Target, a thiol-disulfide isomerase/thioredoxin from the Terrabacteria group (possibly one domain of it): MNTQPSDRHRLPVHGEMPSFTRATGWLNSLPLTAEGLRGKVVLVNFWTYTCINWMRQLPYLRAWAARYTNQGLVVVGVHTPEFGFEADLDNVVRAVRELKVEYPVAIDSDYATWSAFGNHYWPALYFGDADGLIRQRHFGEGKYEVSEQVIQYLLTEGGSTEVKSSGVV

Starting binder, a nanobody of 118 residues: EVQLVESGGGLVQPGGSLRLSCAASGYDISENPVGWYRQAPGKGREFVAAIAYNDMTFYADSVKGRFTISRDNSKNTVYLQMNSLRAEDTAVYYCAAKSESGRGSEYWGQGTQVTVSS

This is the structural model for those sequences.
């Protein structure tokens, strides 16, 4: 394609991002509040540790957390069980350790956070801007270049001047 | 539809061994987890072990080091090798998979009885 389309597209608003006040526990972090997250780009990941589609997504989540946290990204894993044994907190703690999930994890064994987001999928990504608005949603694995471009866009929109490009698709 | 058939239960002396099988149909164990649970009479269901897509395994503390979960993807079957059995391991053992009809639900097989005589 030899045309030069506009590189500045305003992402739509899909609504306010729900808070995490209904999480029943937290790993790797103190509880995160909506107020504490204002000014940050928030990438919310619904996951369960036995989901192979999420396991394939994990290296990208880890890399994005590592690359963009100092530029204002917060990755929040919301662990919502698909099977009963996944709700056992000891199993979640072991999975977080063994899979080296180092970003904050909210425990959602009662589905309260899942329901507040209206989520229906494992894995799922919700991209919140600095004003707490959902600007993008992605369901399932894949499309990682697009998702990273969304992260970079939202960080730039929020005032970061040090956002690094991962490449152009 | 998902069907799970447990087998391999029986009566065994303390310190003995049993191997349970969970044959699955309508459920691809190579990409979906299978859990083992047990239930003694009058008690709640207790997690025992689970195996996931990359042979990642999980065990209850009460069975760690004594039980080994494994699978044979070519037979779509999950195994629970139970060694050093104790009286407190006496229970009906169930394998579990997700229900086709509900999120967050589990399907249970009919169960297989394990009895460790004291």
């Amino acid at each position: 394609m030899n045309t030069q389309p506009s590189d500045r597209h305003r992402l739509p608003v899909h609504g306010e991002m729900p808070s995490f006040t209904r999480a029943t526990g937290w790993l790797n972090s103190l509880p995160l509040t909506a107020e504490g997250l204002r000014g940050k780009v928030v990438l919310v990941n619904f996951w369960t540790y036995t989901c192979i589609n999420w396991m394939r997504q994990l290296p990208y989540l880890r890399a994005w957390a590592a690359r963009y946290t100092n530029q204002g990204l917060v990755v929040v894993g919301v662990h919502t069980p698909e099977f009963g044994f996944e709700a056992d907190l000891d199993n979640v703690v072991r999975a977080v350790r063994e899979l080296k999930v180092e970003y904050p994890v909210a425990i959602d064994s009662d589905y309260a956070t899942w329901s507040a987001f209206g989520n229906h999928y494992w894995p799922a990504l919700y991209f919140g801007d600095a004003d707490g608005l959902i600007r993008q949603r992605h369901f399932g694995e894949g499309k990682y270049e697009v998702s990273e471009q969304v992260i970079q866009y939202l960080l730039t929109e929020g005032g970061s001047t040090e956002v690094k490009s991962s490449g152009v698709v | 539809e998902v069907q799970l058939v447990e087998s391999g239960g029986g009566l065994v002396q303390p310190g003995g061994s049993l191997r349970l099988s969970c044959a699955a149909s309508g459920y691809d164990i190579s990409e979906n987890p299978v859990g083992w649970y047990r239930q003694a009479p009058g008690k709640g269901r207790e997690f025992v072990a689970a195996i996931a897509y990359n042979d990642m395994t999980f065990y209850a503390d009460s069975v760690k080091g004594r039980f080994t979960i494994s699978r044979d993807n070519s037979k779509n079957t999950v195994y629970l090798q139970m060694n050093s059995l104790r009286a407190e391991d006496t229970a009906v053992y169930y394998c579990a998979a997700k229900s086709e009809s509900g999120r967050g639900s589990e399907y249970w097989g009919q169960g297989t009885q394990v009895t460790v005589s004291s």

Residues are numbered sequentially along each chain, without an antibody numbering scheme. The site combines loops and helices. At the outset, the nanobody's CDR2 lies against target Y49, T50, C51, I52, M55 and N91. Two target phenylalanines offer hydrophobic surface: F83 meets binder P33, K98 and E106, while F85 meets binder F47 and A50. Salt bridges join binder E31 to target R56 and binder K98 to target E82.

Every structure and binding outcome here comes from computation, not experiment. Each mutant is compared with the parent sequence, meaning the best design so far, and all changes are in the binder.

The binder with V34K is predicted to fall far short of the parent sequence, and no reliable pose emerges. V34, in CDR1, has no steady target contact to lose. This position usually points into a nanobody's core, so a buried charge may disturb the fold that supports the binding loops.

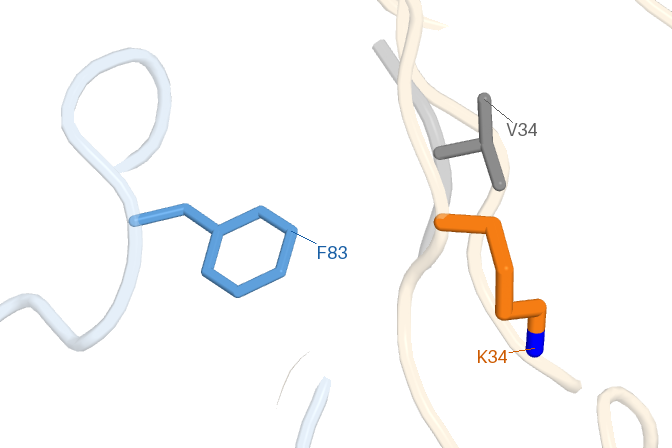
V34K near target F83, with the old side chain gray, the new one orange and target residues blue. In every panel, a dashed line is a polar contact in that particular model; the description keeps to bonds found in a majority of the models.

With Y53K and E106M, modelled binding drops sharply, again without a dependable pose. Binder Y53, in CDR2, had rested on target T50, C51, I52 and M55, and E106, in CDR3, on target F83. Lysine seems ill suited to the largely nonpolar patch around the tyrosine, though either change could be responsible.

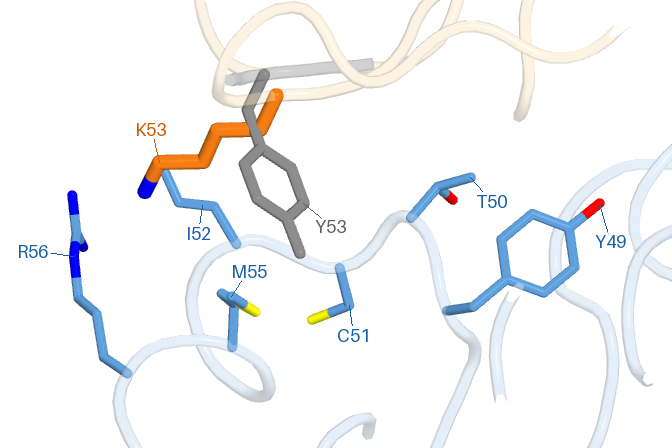
Y53K, laid onto the earlier pose, with target Y49, T50, I52 and M55.

Bearing A52I and G104N, the binder is expected to bind more strongly. Binder position 52 still meets target T50, now with a larger, branched side chain that may fill the space better. In CDR3, G104 only grazed target E82, and asparagine grazes Y111 as well. Neither change can be credited separately, and both enter the parent sequence.

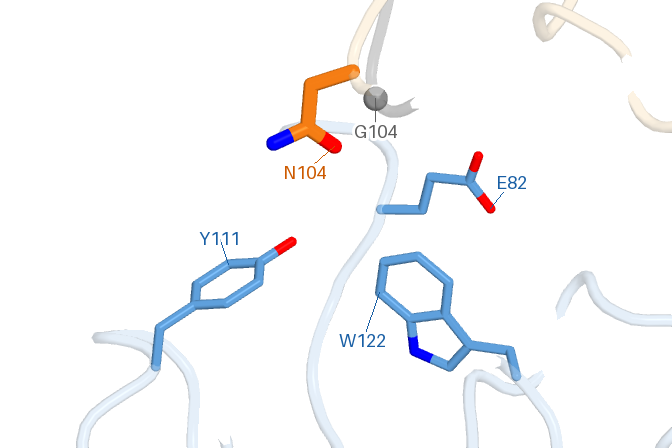
G104N, with the old binder laid onto the new pose, near target E82, Y111 and W122.

Once Y53F and R103E are introduced, the design becomes a weaker binder in the model. Phenylalanine keeps target T50, I52 and M55, exchanging C51 for L99, but lacks the tyrosine's hydrogen bond to the backbone of target Y49. Binder position 103 loses its faint contact with target E82, and binder E106 leaves target F83. The missing hydroxyl may matter, as may adding a negative charge near E82.

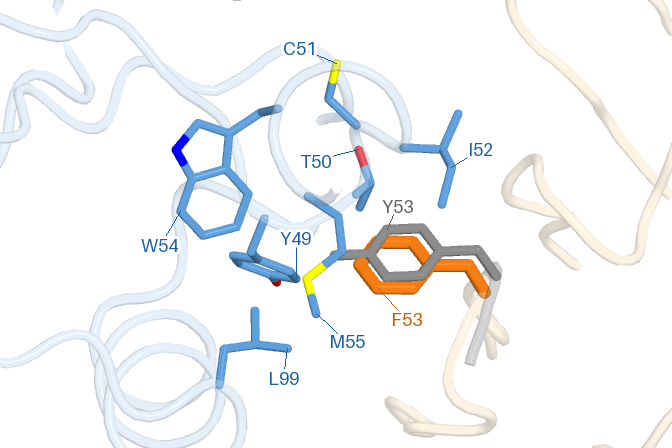
Y53F among target Y49, T50, C51, I52, M55 and L99.

The G102P mutant underperforms the parent sequence in the prediction. Only a glancing contact with target W122 disappears, which explains little. Glycine permits backbone shapes that proline forbids, so CDR3 may need that freedom.

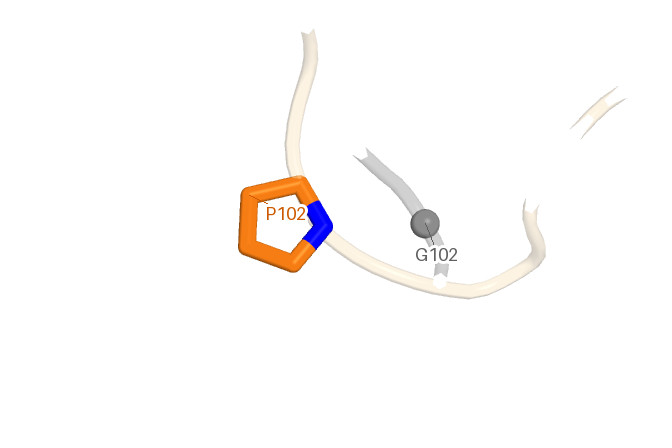
G102P, with no target residue close enough to be drawn.

With I52T, Y53H and G102Q, computed binding falls steeply, and the binder cannot be placed with confidence. In the parent sequence, these positions supply packing on target T50, the tyrosine's hydrogen bond and packing, and a light touch on target W122. Making both CDR2 residues smaller and more polar plausibly weakens their fit, though the CDR3 change may contribute.

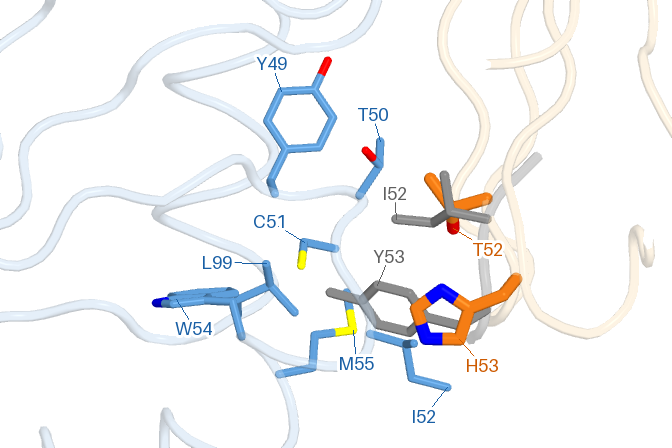
Y53H and I52T beside target Y49, T50, I52 and M55.

Carrying F58M, the binder is predicted to hold the target less strongly. Methionine at this CDR2 position reaches the same target residues as phenylalanine: Y49, F85 and N91. The losses lie elsewhere. Binder M56 leaves target E98, and binder K98 loses a hydrogen bond to target T50 and a salt bridge to target E86. The new side chain may subtly alter how the binder sits.

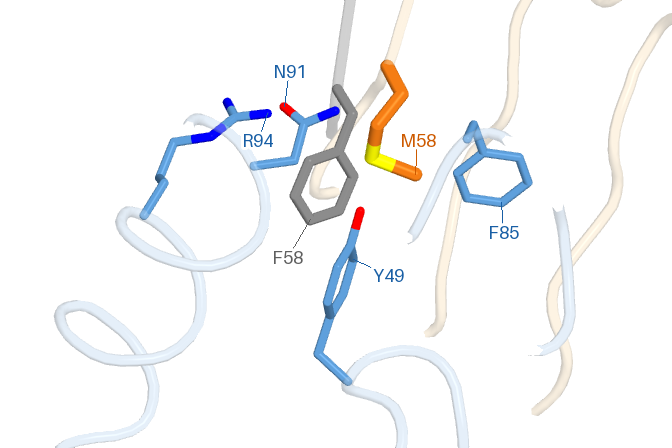
F58M against target Y49, F85, N91 and R94.

Once P33N is introduced, the design becomes a tighter binder by prediction. In CDR1, proline's packing on target T50 and F83 gives way to a hydrogen bond with the T50 backbone, and the pose shifts. Binder N32 and E100 now meet target I52, while binder E31 loses both that residue and its salt bridge to target R56. Binder I52 also eases away from target T50. The gain may come from the hydrogen bond or from the wider rearrangement. N33 joins the parent sequence.

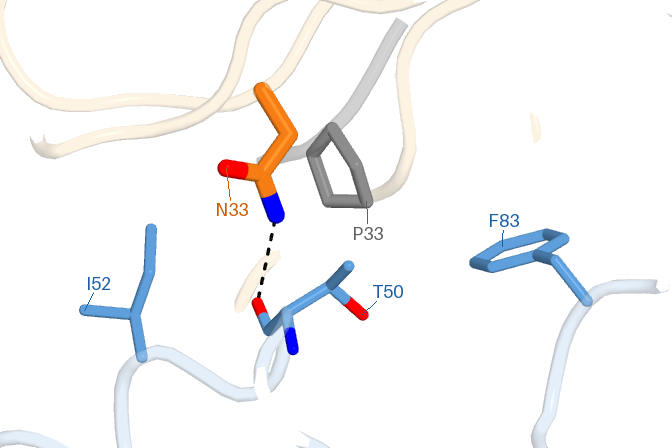
P33N near target T50, I52 and F83.

The binder with I52L, Y53N and N54T is expected to do much worse than the parent sequence, and it finds no convincing pose. Binder I52 and N54 had only marginal contacts, with target Y49 and T50 and with target E98 and L99, respectively. Y53 had both its hydrogen bond and broad packing, so replacing its ring with a short amide is the likeliest cause.

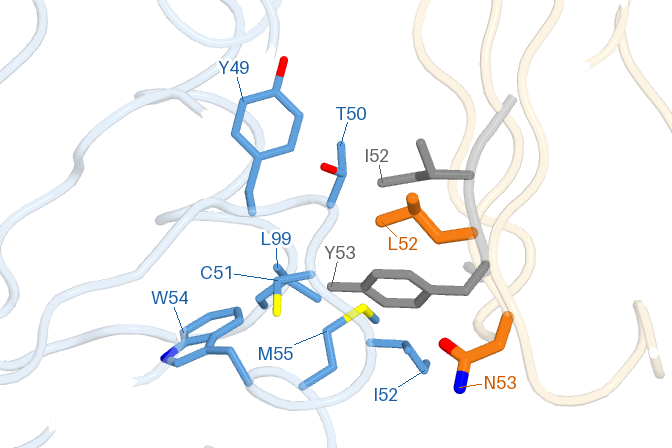
Y53N and I52L near target Y49, T50, I52, M55 and L99.

With N33P, D55G and E106W, binding rises, according to the model. The restored proline trades the hydrogen bond for packing on target T50, which binder I52 also regains, while binder N32 and E100 leave target I52. Binder position 55 has no steady contact before or after. E106 had none in this parent, whereas tryptophan lies against target F83 and F85. A large aromatic ring suits those phenylalanines and is a plausible, though unisolated, source of the gain. All three changes carry forward.

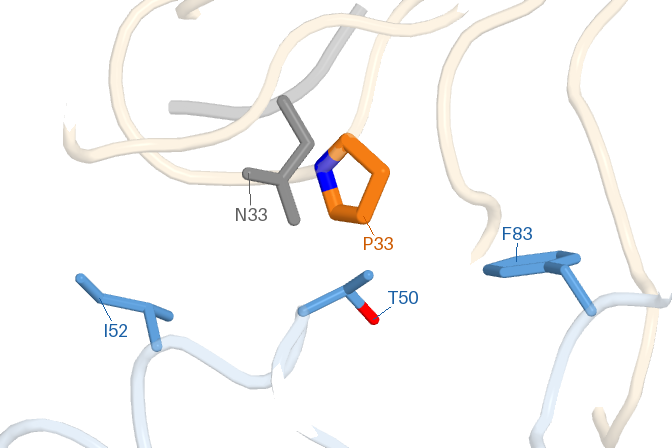
N33P near target T50, I52 and F83.

Bearing I52L, N104R and S105R, the binder has a far lower predicted affinity. Leucine keeps target T50 and adds Y49. R104 replaces light contacts around target E82 with a salt bridge to it and packing on target W122, while R105 loses serine's slight touch on target F83. Meanwhile binder W106 loses target F85. The new salt bridge may come at the price of a displaced CDR3.

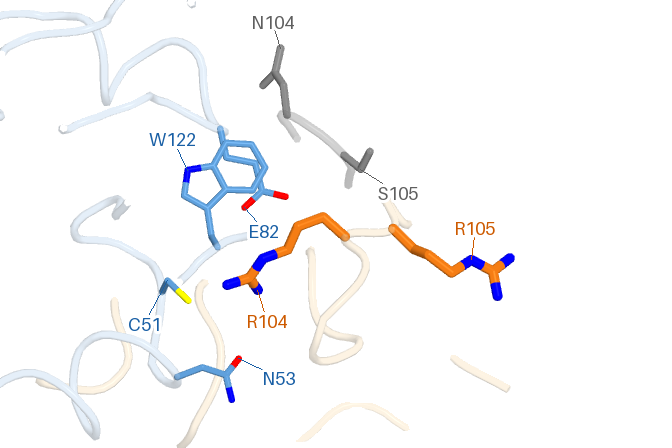
N104R and S105R, with the old binder laid onto the new pose, near target E82 and W122.

Once I52G and N104G are introduced, the design becomes a much weaker binder in the calculation. Neither glycine has a steady contact, so packing on target T50 and light touches on target E82, F83 and G84 vanish. Binder W106 again loses target F85. Binder D61 moves away from the like-charged target D88, but any relief appears too small to offset the lost packing.

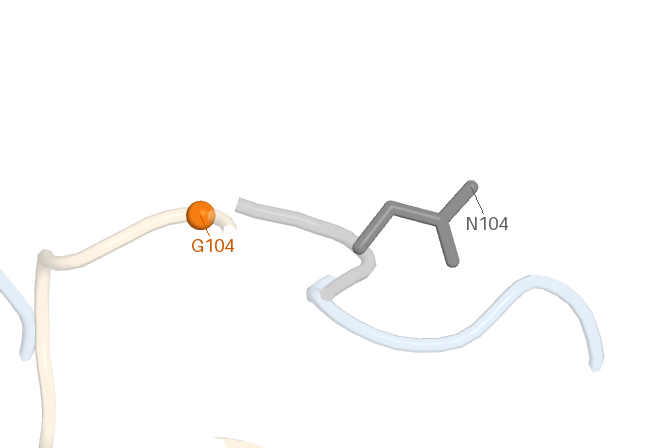
N104G, with the old binder laid onto the new pose and no target residue close enough to be drawn.

The binder with N54S and F58A is predicted to roughly match the parent sequence, which stays as it is. Serine drops faint contacts with target E98 and L99. Alanine keeps target F85 but gives up Y49, N91 and R94, while binder I52 and M56 now reach target Y49. These neighbors may compensate for the missing ring. Set beside F58M, this suggests that bulk alone does not decide what works at position 58.

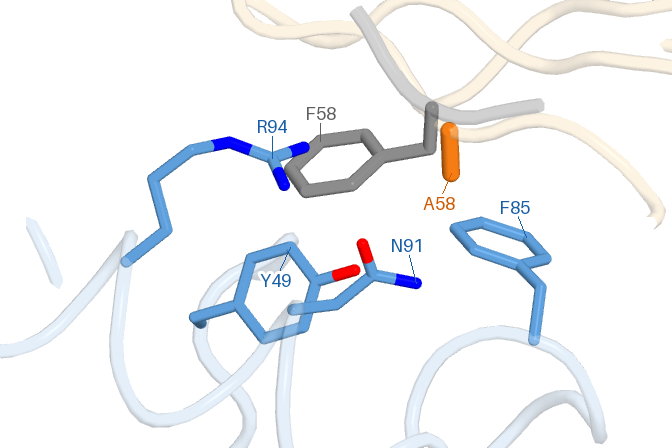
F58A with target Y49, F85, N91 and R94.

With I52L, Y53N and M56E, modelled binding drops a long way, leaving no trustworthy pose. Besides altering the residues that cover target T50, this mutant replaces binder M56, which lay along target R94, A95 and E98. Glutamate could pair with R94, but it also brings a like charge toward E98. Since the other two changes already appeared in a mutant with no reliable pose, its own effect is unclear.

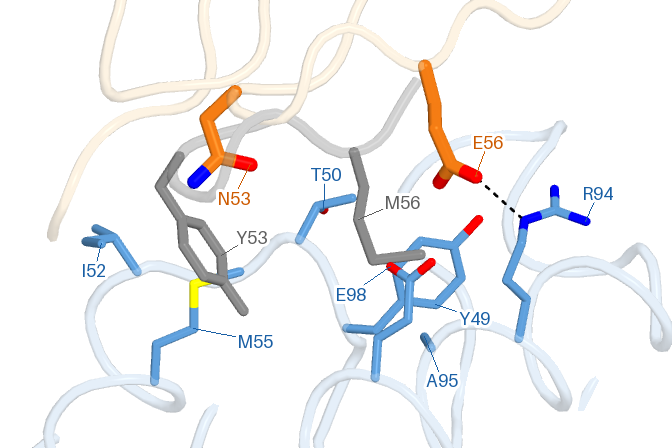
Y53N and M56E with target Y49, T50, M55, R94, A95 and E98.

Bearing P33L, T57Y and G102M, the binder is expected to bind less strongly. Leucine extends from target T50 to F83 and F85. Binder position 57 keeps its hydrogen bond to target R94, as this uses the binder's backbone. M102 loses glycine's light touch on target E82, while binder N104 gains hydrogen bonding to that residue. These mostly added contacts do not explain the decline, though losing glycine at 102 may again hinder the loop.

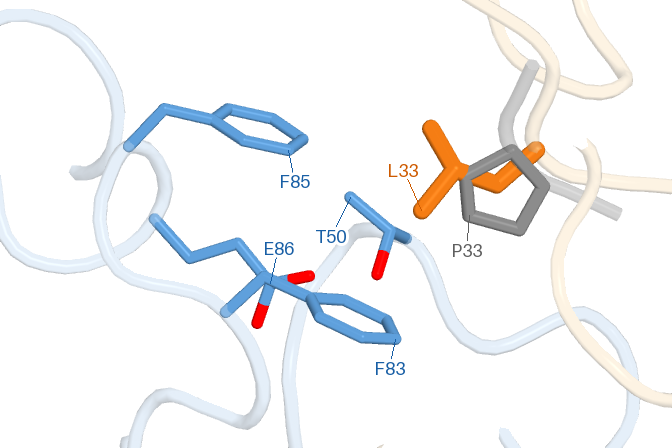
P33L near target T50, F83, F85 and E86.

Once R103H and N104L are introduced, the design becomes a far weaker binder by prediction. Binder R103 had lain against target Y111 and W122, rings that suit arginine's flat, charged end. Histidine retains only W122, and L104 merely brushes target E82. Binder W106 also loses target F85, and binder D61 leaves target D88, suggesting that the effects spread beyond the changed residues.

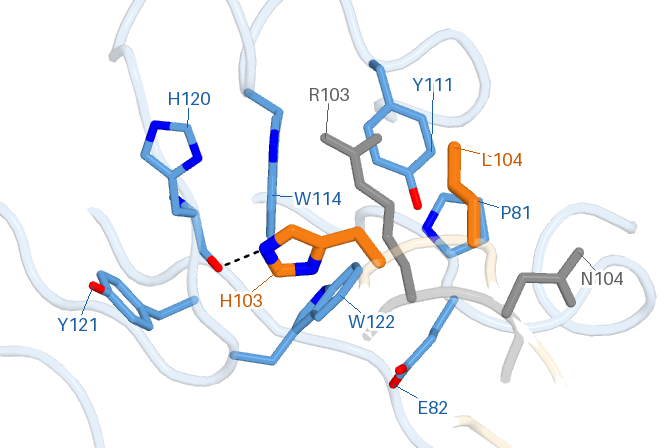
R103H and N104L near target E82, Y111 and W122.

The binder with K98R and G102Y is computed to fall well below the parent sequence, by a large margin. Arginine keeps lysine's salt bridge to target E82 and packing on F83, and adds hydrogen bonds to target T50 and a salt bridge to target E86. Y102 has no steady contact, and binder D61 leaves target D88. The richer contacts do not account for the result. The bulkier arginine or the loss of glycine may strain CDR3.

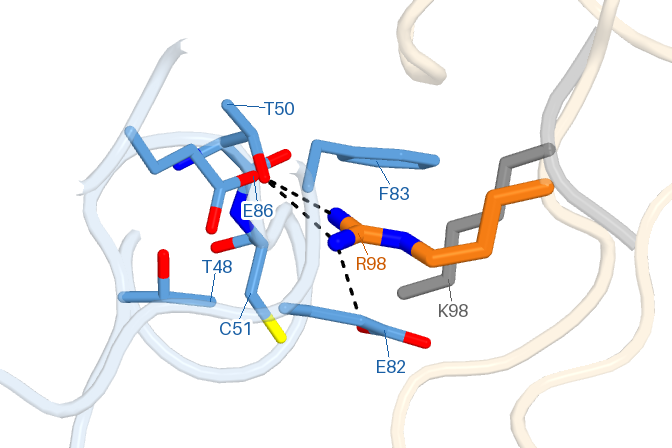
K98R among target T50, E82, F83 and E86.

With R103L, N104I and W106K, predicted binding falls sharply. L103 gives up target Y111 and W122 and only skims E82, although I104 picks up W122. K106 keeps target F83 but not F85. Binder Y53 gains target C51, and binder D61 leaves target D88. Reduced coverage of the target's aromatic residues is a reasonable explanation, though no single change is isolated.

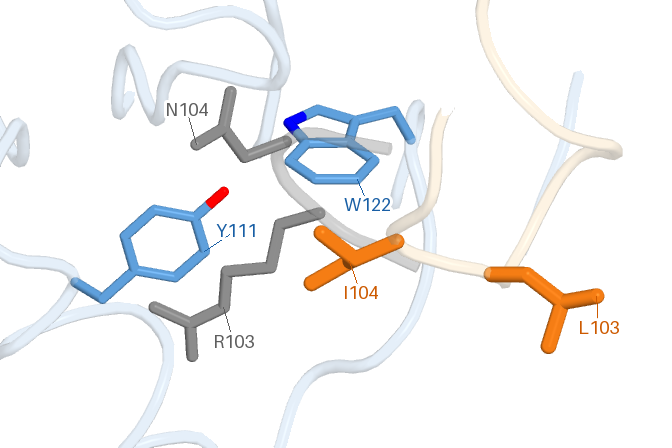
R103L and N104I, with the old binder laid onto the new pose, near target Y111 and W122.

The best design overall carries A52I, D55G, G104N and E106W, with position 33 back at proline. It is predicted to bind far better than the starting binder, with a confidently modelled interface.

Final sequence: EVQLVESGGGLVQPGGSLRLSCAASGYDISENPVGWYRQAPGKGREFVAAIIYNGMTFYADSVKGRFTISRDNSKNTVYLQMNSLRAEDTAVYYCAAKSESGRNSWYWGQGTQVTVSS

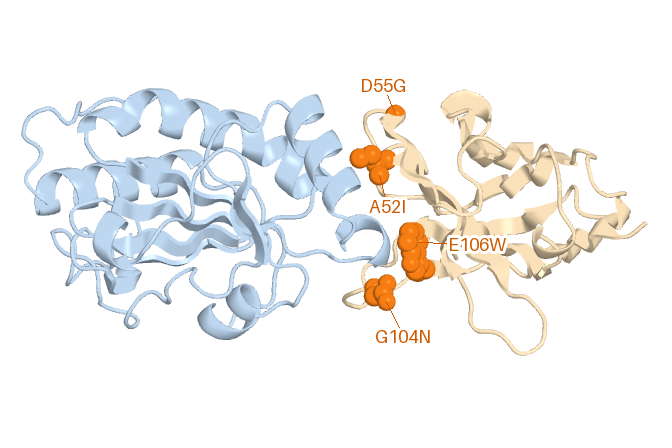
The final complex, with the target pale blue, the binder pale orange and side chains that differ from the start as orange spheres.

Against this target, the predictions favor nonpolar and aromatic packing held in place by polar contacts. In CDR2, they favor a branched hydrophobic residue, I52, on target T50, and a tyrosine at 53 that covers target T50, I52 and M55 while hydrogen bonding to the Y49 backbone. Binder M56 and the backbone of T57 engage the helix around target R94. Position 58 accepts phenylalanine, or alanine alongside N54S. In CDR1, proline at 33 packs on target T50, though asparagine was favored in an earlier parent, and E31 pairs with target R56.

In CDR3, the favored arrangement has tryptophan at 106 over target F83 and F85, lysine at 98 paired with target E82, and arginine at 103 against target Y111 and W122. Glycine at 102 and asparagine at 104 make little contact and may serve the loop's shape. Most of these preferences come from combined changes, so they remain inferences.

The predictions argue against a charge at binder position 34, methionine at 58, proline at 102, and combinations that replace Y53 or pull W106 off target F85. Extra salt bridges and hydrogen bonds do not, in themselves, guarantee better predicted binding.